The target is holo-[acyl-carrier-protein] synthase from Acidobacteriota.

Target sequence: MIIGIGVDLEEVDRVREAIERHGRRFLERVFTEREIAFVEERANKFERYAVRFAAKEAAMKALGTGWSCGVSWLDCEIVNDADGRPHLELHGRADTIARQRGCTSRWVSLSHTHRGVVAQVVLEGDGRAGEGLA

Starting binder sequence: NKMRIIVHVRANGKDFKVEIEVDDDDDPKKIHFKIRRLLRELRRQAREKGIPEDFVEFAVDVVREAVIRVIRRWKRRERRQ

Co-folded model of the target and the binder:
């Protein structure tokens, strides 16, 4: 069994500045409509955007692909369940790559601290796809 | 059986990776030693890249918890067989 772990630590101010500089165009390129709706209904929106941005970076690290393989920011989506727990959904090219590399389970962890935000993504495979997750 | 864990870290705009390999019959003491070695390498790479010390320790804490969780889950799964 081979496991890919991606970890991304981001300062909230860096993500806030990107959002403020580029506005809604940036939000729509990086976040799904569902993610935007979830964040905009809640307090501390810049922290919530920052940690989701970090989660997408962590997912790409866990996949081992980088952004140049035709994977979009929108391919990695954070969806909260009724209890507020975050889950990682993969779509499009990211989903295709994960499946081709034998990924059978995934999870995400999001944390906020006074120093910033952290996202962790774990992708597990069944042993056949170790090359893809390395 | 072996498990290879590759941890890709991005901190303060810098990218690096560390890895650990665990055997299914490694005892807890050996696993602890391997984790400490992985974290020492993480510190070394992060400091070389000029990451501020508080972010280095933050990254170490995050990676430690992630690796421990993954190893525990894997060891539990192996024992059920």
């Amino acid at each position: 069994m081979i496991i890919g772990i991606g970890v991304d630590l981001e300062e909230v101010d860096r993500v806030r500045e990107a959002i403020e500089r580029h506005g809604r165009r940036f939000l729509e390129r990086v976040f799904t409509e569902r993610e935007i709706a979830f964040v905009e209904e809640r307090a501390n929106k810049f922290e919530r955007y920052a940690v989701r941005f970090a989660a997408k970076e962590a997912a790409m690290k866990a996949l081992g692909t980088g952004w140049s393989c035709g994977v979009s920011w929108l391919d990695c989506e954070i969806v909260n369940d009724a209890d507020g727990r975050p889950h990682l959904e993969l779509h499009g090219r990211a989903d295709t790559i994960a499946r081709q590399r034998g990924c059978t389970s995934r999870w995400v962890s999001l944390s906020h601290t006074h120093r910033g935000v952290v996202a962790q993504v774990v992708l597990e495979g069944d042993g056949r796809a170790g090359e893809g997750l390395a | 059986n072996k498990m290879r864990i590759i941890v890709h870290v991005r901190a303060n705009g810098k990218d690096f990776k560390v890895e650990i390999e665990v055997d299914d019959d490694d005892d807890p003491k050996k696993i602890h030693f391997k984790i400490r070695r992985l974290l020492r390498e993480l510190r070394r790479q992060a400091r070389e890249k000029g990451i501020p010390e508080d972010f280095v320790e933050f990254a170490v804490d995050v990676v430690r918890e992630a690796v421990i969780r993954v190893i525990r889950r894997w060891k539990r799964r192996e024992r059920r067989q």

All structures and outcomes here come from computation, and none has been measured in an experiment.

## Design 1: A59E

A59E puts a carboxylate in the binder's second helix. The starting binder cannot be placed reliably on the target, so Ala59 has no contacts we can assign. The design is inferior by the score, and we keep the starting sequence as the working design. The placement stays uncertain, leaving no structural explanation.

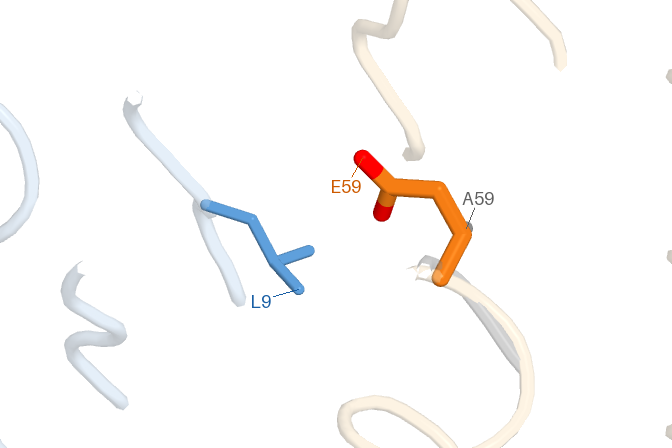
A59E near target Leu9, with the old binder overlaid on the new pose, the old side chain gray, the new one orange and target residues blue. In every panel, a dashed line is a polar contact in that particular model; only those that persist from model to model count as bonds in the text.

## Design 2: D54Q

Earlier in the same helix, D54Q trades a short acid, whose partners are also unknown, for a longer neutral amide. This underperforms in silico and is dropped. The binding mode is still unresolved, so we cannot tell whether charge or length is responsible.

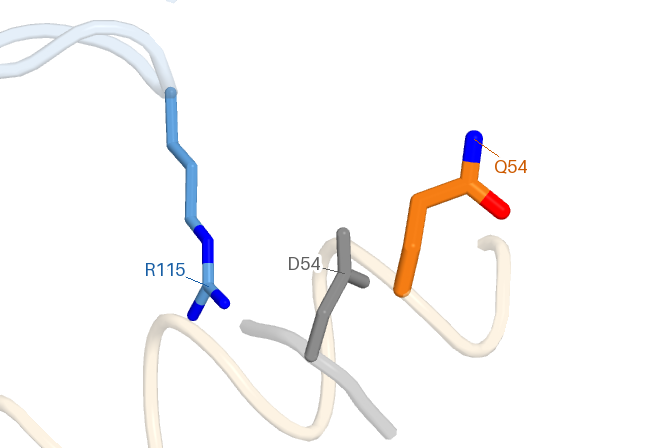
D54Q with target Arg115.

## Design 3: H8A

H8A cuts a side chain in the binder's first strand back to a methyl group, again with no dependable contacts for the old residue. The variant is predicted to bind better and becomes the working design.

Now there is an interface to read. Binder Ala8 makes backbone hydrogen bonds with target Ile5 and Val7, pairing strand with strand, and rests against Lys61 of a target helix. Alanine is not an especially good strand former, so the likely benefit is its size, which lets the backbones approach each other.

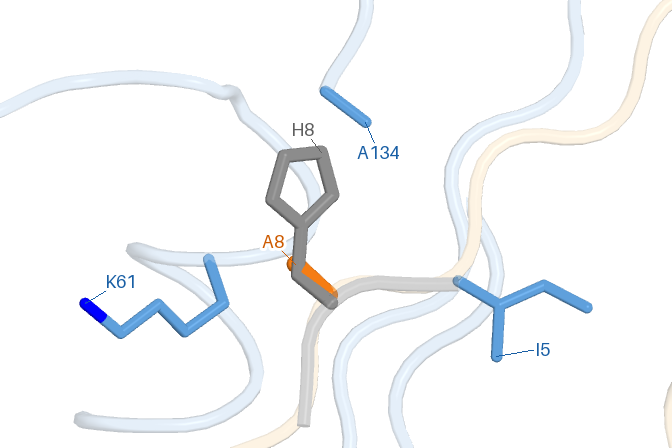
H8A among target Ile5, Lys61 and Ala134.

## Design 4: I5L

Binder Ile5, in the same strand, lies against the target's own Ile5, and I5L moves its branch point one carbon outward. Computed binding goes down, so isoleucine stays. The model no longer settles on a clear arrangement. Beta-branched residues favor strands, and this pairing may, at this stage, need that help.

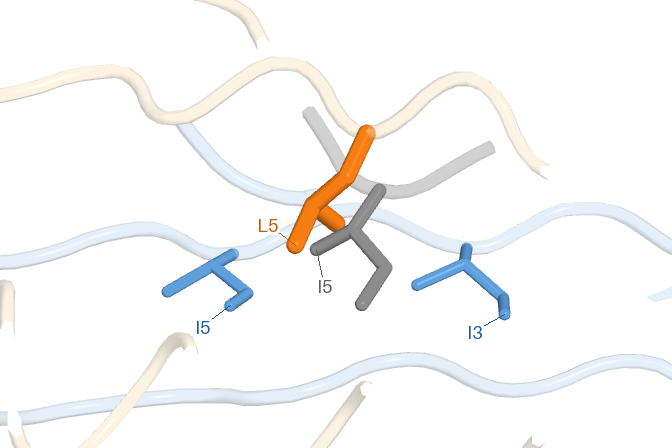
I5L beside target Ile3 and Ile5.

## Design 5: F55W

F55W enlarges an aromatic residue of the second helix that contacts target Leu9 and Arg115. The score is essentially unchanged, and the working design keeps phenylalanine. The indole retains both partners and reaches target Glu11, while binder Val70 picks up target Val122. Evidently these extra contacts bring no net benefit in this background.

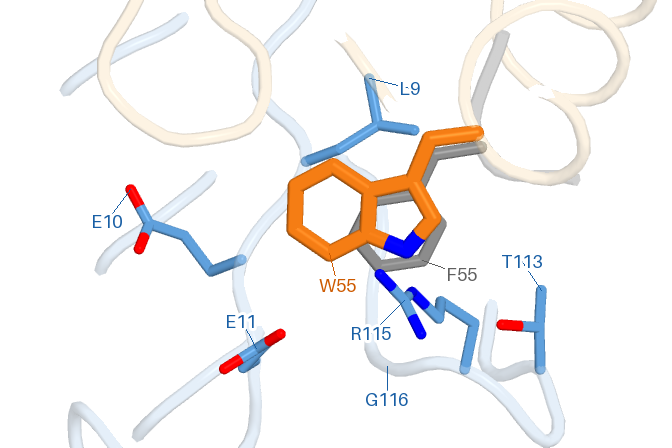
F55W with target Leu9, Glu10, Glu11, Thr113, Arg115 and Gly116.

## Design 6: A59D

In the working design, binder Ala59 sits against Leu9 of the target strand, and A59D replaces it with a short acid. The design is far inferior by the score and is discarded. No reliable complex emerges. A carboxylate would probably have to shed water against a leucine that offers nothing in return, which could also account for the glutamate result.

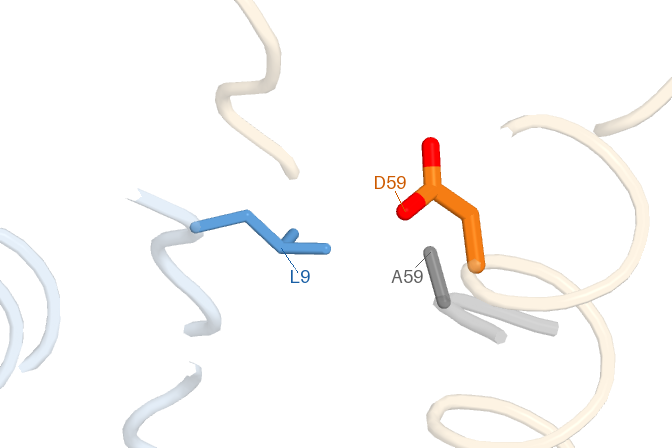
A59D next to target Leu9.

## Design 7: D54I

Binder Asp54 now lies against Arg115, in a target loop, and forms a salt bridge with it. D54I makes this position hydrophobic. The substitution is expected to hurt, and we retain aspartate. The binder loses its defined placement. Neither isoleucine nor glutamine can supply a negative charge for the arginine, which suggests that the charge matters.

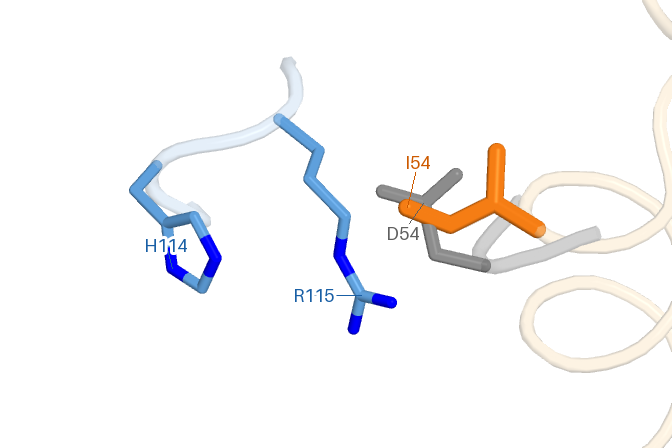
D54I near target His114 and Arg115.

## Design 8: V70L

Farther along the second helix, binder Val70 touches target Ile3, and V70L lengthens it by a carbon. This design is predicted to bind worse and is set aside. Its docking is too uncertain to read. Leucine normally suits a helix better than valine does, so I suspect a poor fit against the target sheet.

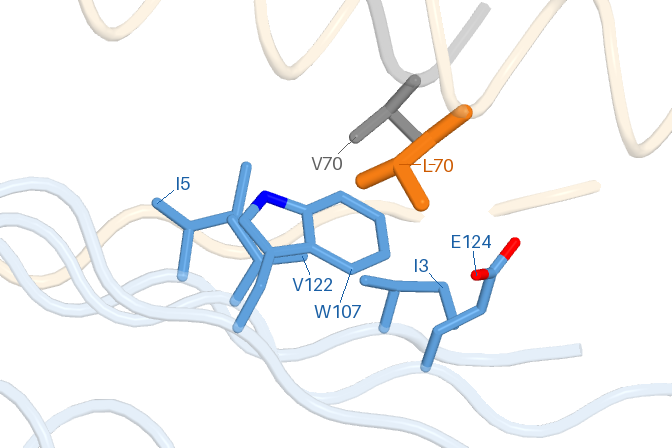
V70L with target Ile3, Ile5, Trp107, Val122 and Glu124.

## Design 9: F58W

F58W puts a larger ring at a position in the second helix that contacts target Thr113 and Val118. It outperforms the working design in silico and is carried forward alongside H8A.

Binder Trp58 keeps Val118, gives up Thr113, and spreads over target Leu9, Arg115 and Gly116. Binder Val70 also gains target Val122. The indole probably covers this junction of sheet and loop more fully, where Gly116, lacking a side chain, leaves room for a broad ring.

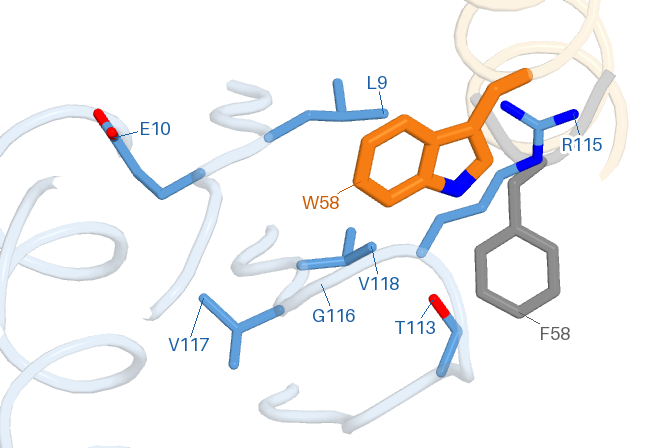
F58W among target Leu9, Glu10, Thr113, Arg115, Gly116, Val117 and Val118.

## Design 10: A59W

With Trp58 in place, neighboring binder Ala59 only grazes target Leu9. A59W offers that leucine a large aromatic surface. Computed binding goes down sharply, and alanine stays. The model cannot place this variant with any assurance. Since two acids and an aromatic all do worse, the simplest inference is that there is little room here, whatever the chemistry.

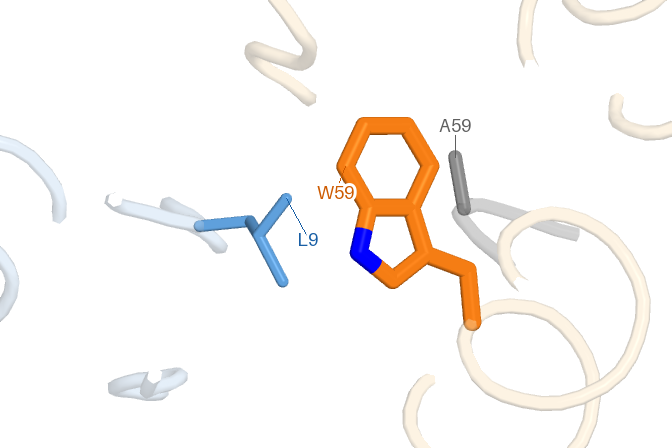
A59W beside target Leu9.

## Design 11: A66K

Binder Ala66, also in the second helix, makes only glancing contact with target Ile5 and Gln120. A66K introduces a long, positively charged side chain. The variant is predicted to bind much worse and is not kept. Its position on the target becomes ambiguous. Crowding between helix and sheet is a plausible cause, perhaps compounded by burying a charge.

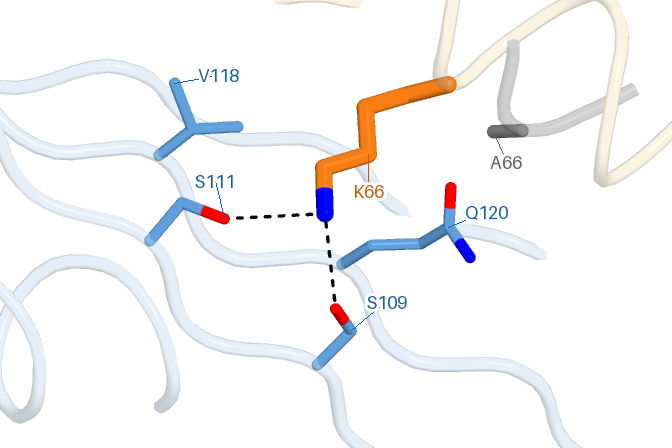
A66K with target Ser109, Ser111, Val118 and Gln120.

## Design 12: E41D

E41D shortens an acid in the binder's first helix, where Glu41 has no persistent contact with the target. The design is superior by the score, so Asp41 joins the working design. It makes no lasting target contact either, and the interface does not explain the gain.

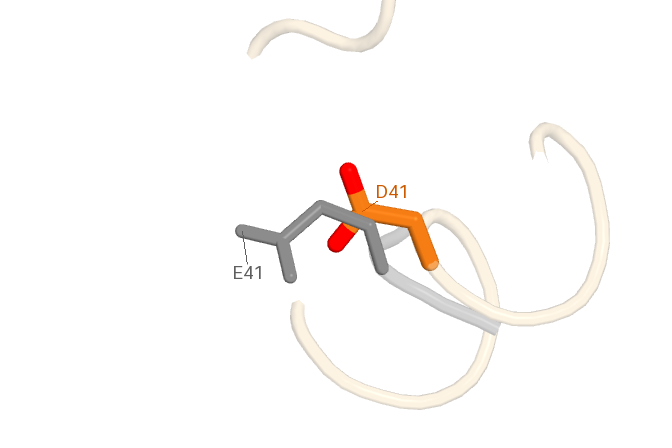
E41D, with no target residue near enough to be drawn.

## Design 13: A66L

A66L replaces binder Ala66, still just brushing target Ile5 and Gln120, with a larger but uncharged residue. It underperforms by a wide margin in silico, and the working design stands.

Leu66 does contact target Ile5, and binder Val70 gains target Ile2 and Ile5. However, binder Met3 loses target Ile3, and binder Arg4 loses its backbone hydrogen bonds to target Met1 and Ile3. The added bulk appears to shift the binder and open one end of the strand pairing.

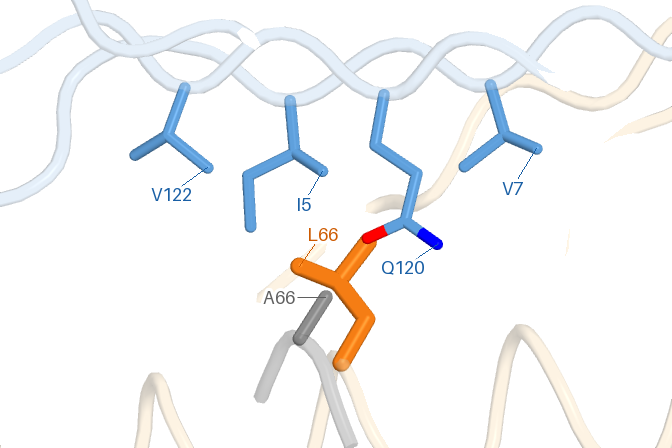
A66L among target Ile5, Val7, Gln120 and Val122.

## Design 14: F55W

F55W returns in a binder that has since acquired Trp58 and Asp41, and in which Phe55 contacts only target Leu9. Computed binding goes up, and we carry the tryptophan forward.

Trp55 spans target Leu9 and Glu11. Elsewhere, binder Lys17 gains contact with the target's terminal Ala134, while binder Arg10 loses a salt bridge to target Glu10. The same substitution was neutral earlier, so its value seems to depend on context. Trp58, one helical turn away, may help seat the ring, though its role is not separated from that of Asp41.

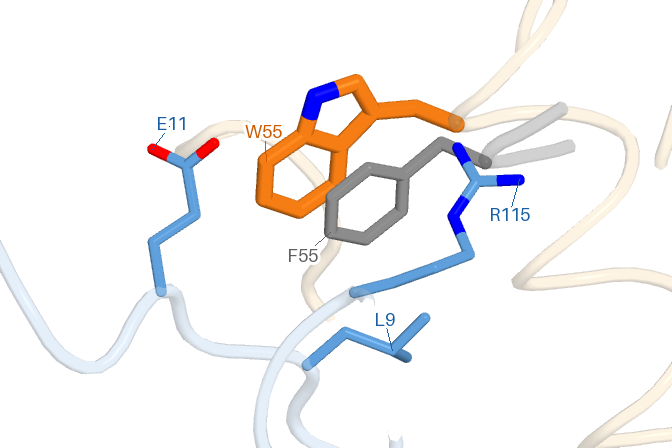
F55W with target Leu9, Glu11 and Arg115.

## Design 15: A66L

A66L is now made with both tryptophans present, and binder Ala66 still lies at the fringe of target Ile5 and Gln120. The substitution is expected to hurt, though less than before, and is left out.

Leu66 contacts target Ile5, Trp107 and Gln120, and binder Trp55 adds target Glu10. But binder Ile6 and Lys17 both lose target Ala134, including the hydrogen bond from Lys17 to its backbone. Together with the lysine result, this suggests that extra volume at position 66 disturbs the fit elsewhere.

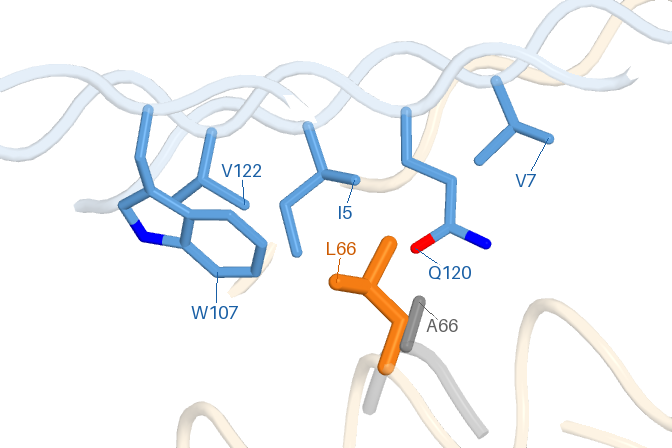
A66L with target Ile5, Val7, Trp107, Gln120 and Val122.

## Design 16: I5L

I5L is revisited in the current background, where binder Ile5 still rests on target Ile5. Predicted binding is about the same, and we keep isoleucine. This time the complex holds, with Leu5 touching target Ile3 as well as Ile5. The intervening substitutions may have made the interface more tolerant, but leucine shows no advantage in either setting.

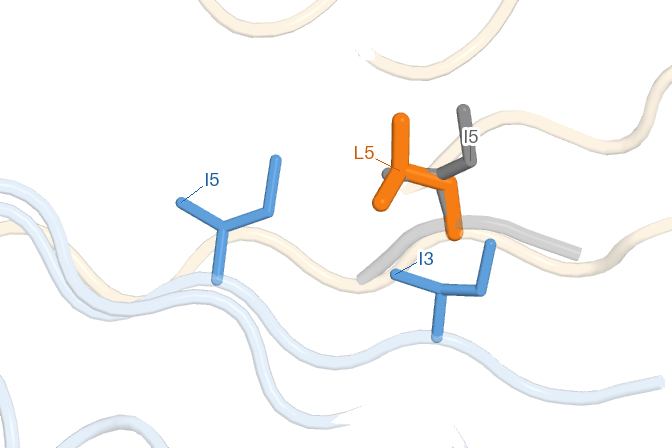
I5L against target Ile3 and Ile5.

## Design 17: A8M

A8M places a long, flexible side chain at binder Ala8, which hydrogen-bonds through its backbone to target Ile5 and Val7 and touches Lys61. The design is markedly inferior by the score, so alanine remains.

Met8 preserves those local interactions. Yet binder Lys17 loses its contact and hydrogen bond with target Ala134, and the backbone hydrogen bond between binder Asp54 and target Arg115 disappears. Methionine, like the original histidine, is probably too large to let the rest of the binder settle.

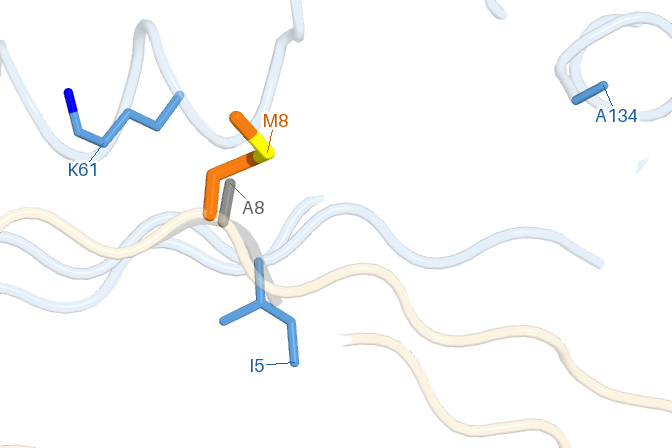
A8M among target Ile5, Lys61 and Ala134.

## What the predictions favor

The best design overall is design 14, carrying H8A+E41D+F55W+F58W. It is predicted to bind far better than the starting binder, and its interface is modelled with confidence.

Final binder sequence: NKMRIIVAVRANGKDFKVEIEVDDDDDPKKIHFKIRRLLRDLRRQAREKGIPEDWVEWAVDVVREAVIRVIRRWKRRERRQ

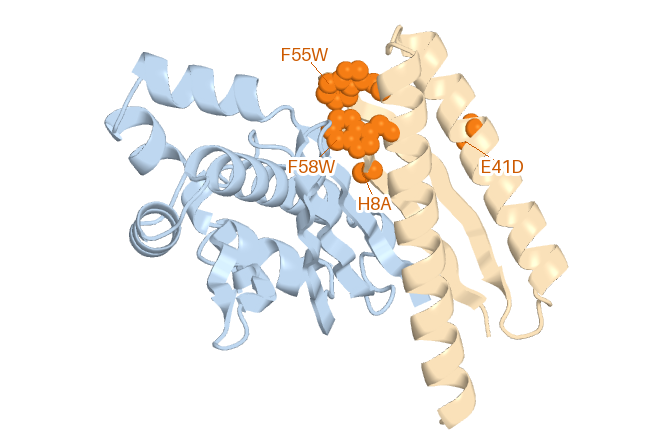
The whole final complex, with the target pale blue, the binder pale orange and side chains that differ from the start shown as orange spheres.

The predictions favor a binder that extends the target's sheet. Binder residues 2, 4, 6, 8 and 10 pair through their backbones with the target strand from Met1 to Leu9, while binder Met3, Ile5, Val7 and Val9 cover target Ile3, Ile5 and Val7. Position 8, facing target Lys61, does best with alanine.

The second helix supplies the other main surface. The models favor tryptophans at binder positions 55 and 58, over target Leu9 and the loop residues Glu11, Arg115 and Gly116, and an aspartate at 54 for target Arg115. Compact hydrophobic residues complete the cover, with binder Val62 on target Val118 and Gln120, and binder Val70 on target Ile3, Ile5 and Val122.

Around this core, binder Asp15 forms a salt bridge with target Lys61 and binder Arg77 with target Glu124, while binder Arg69 and Lys17 hydrogen-bond to target Gln120 and Ala134, respectively. None of these was tested by substitution, and the preference for binder Asp41 remains unexplained.

The predictions argue against removing the charge at binder position 54, lengthening Val70, or enlarging the alanines at 8, 59 and 66. Light contact at an alanine need not mean there is space to fill, since these small residues probably let strand and helix sit against the target together.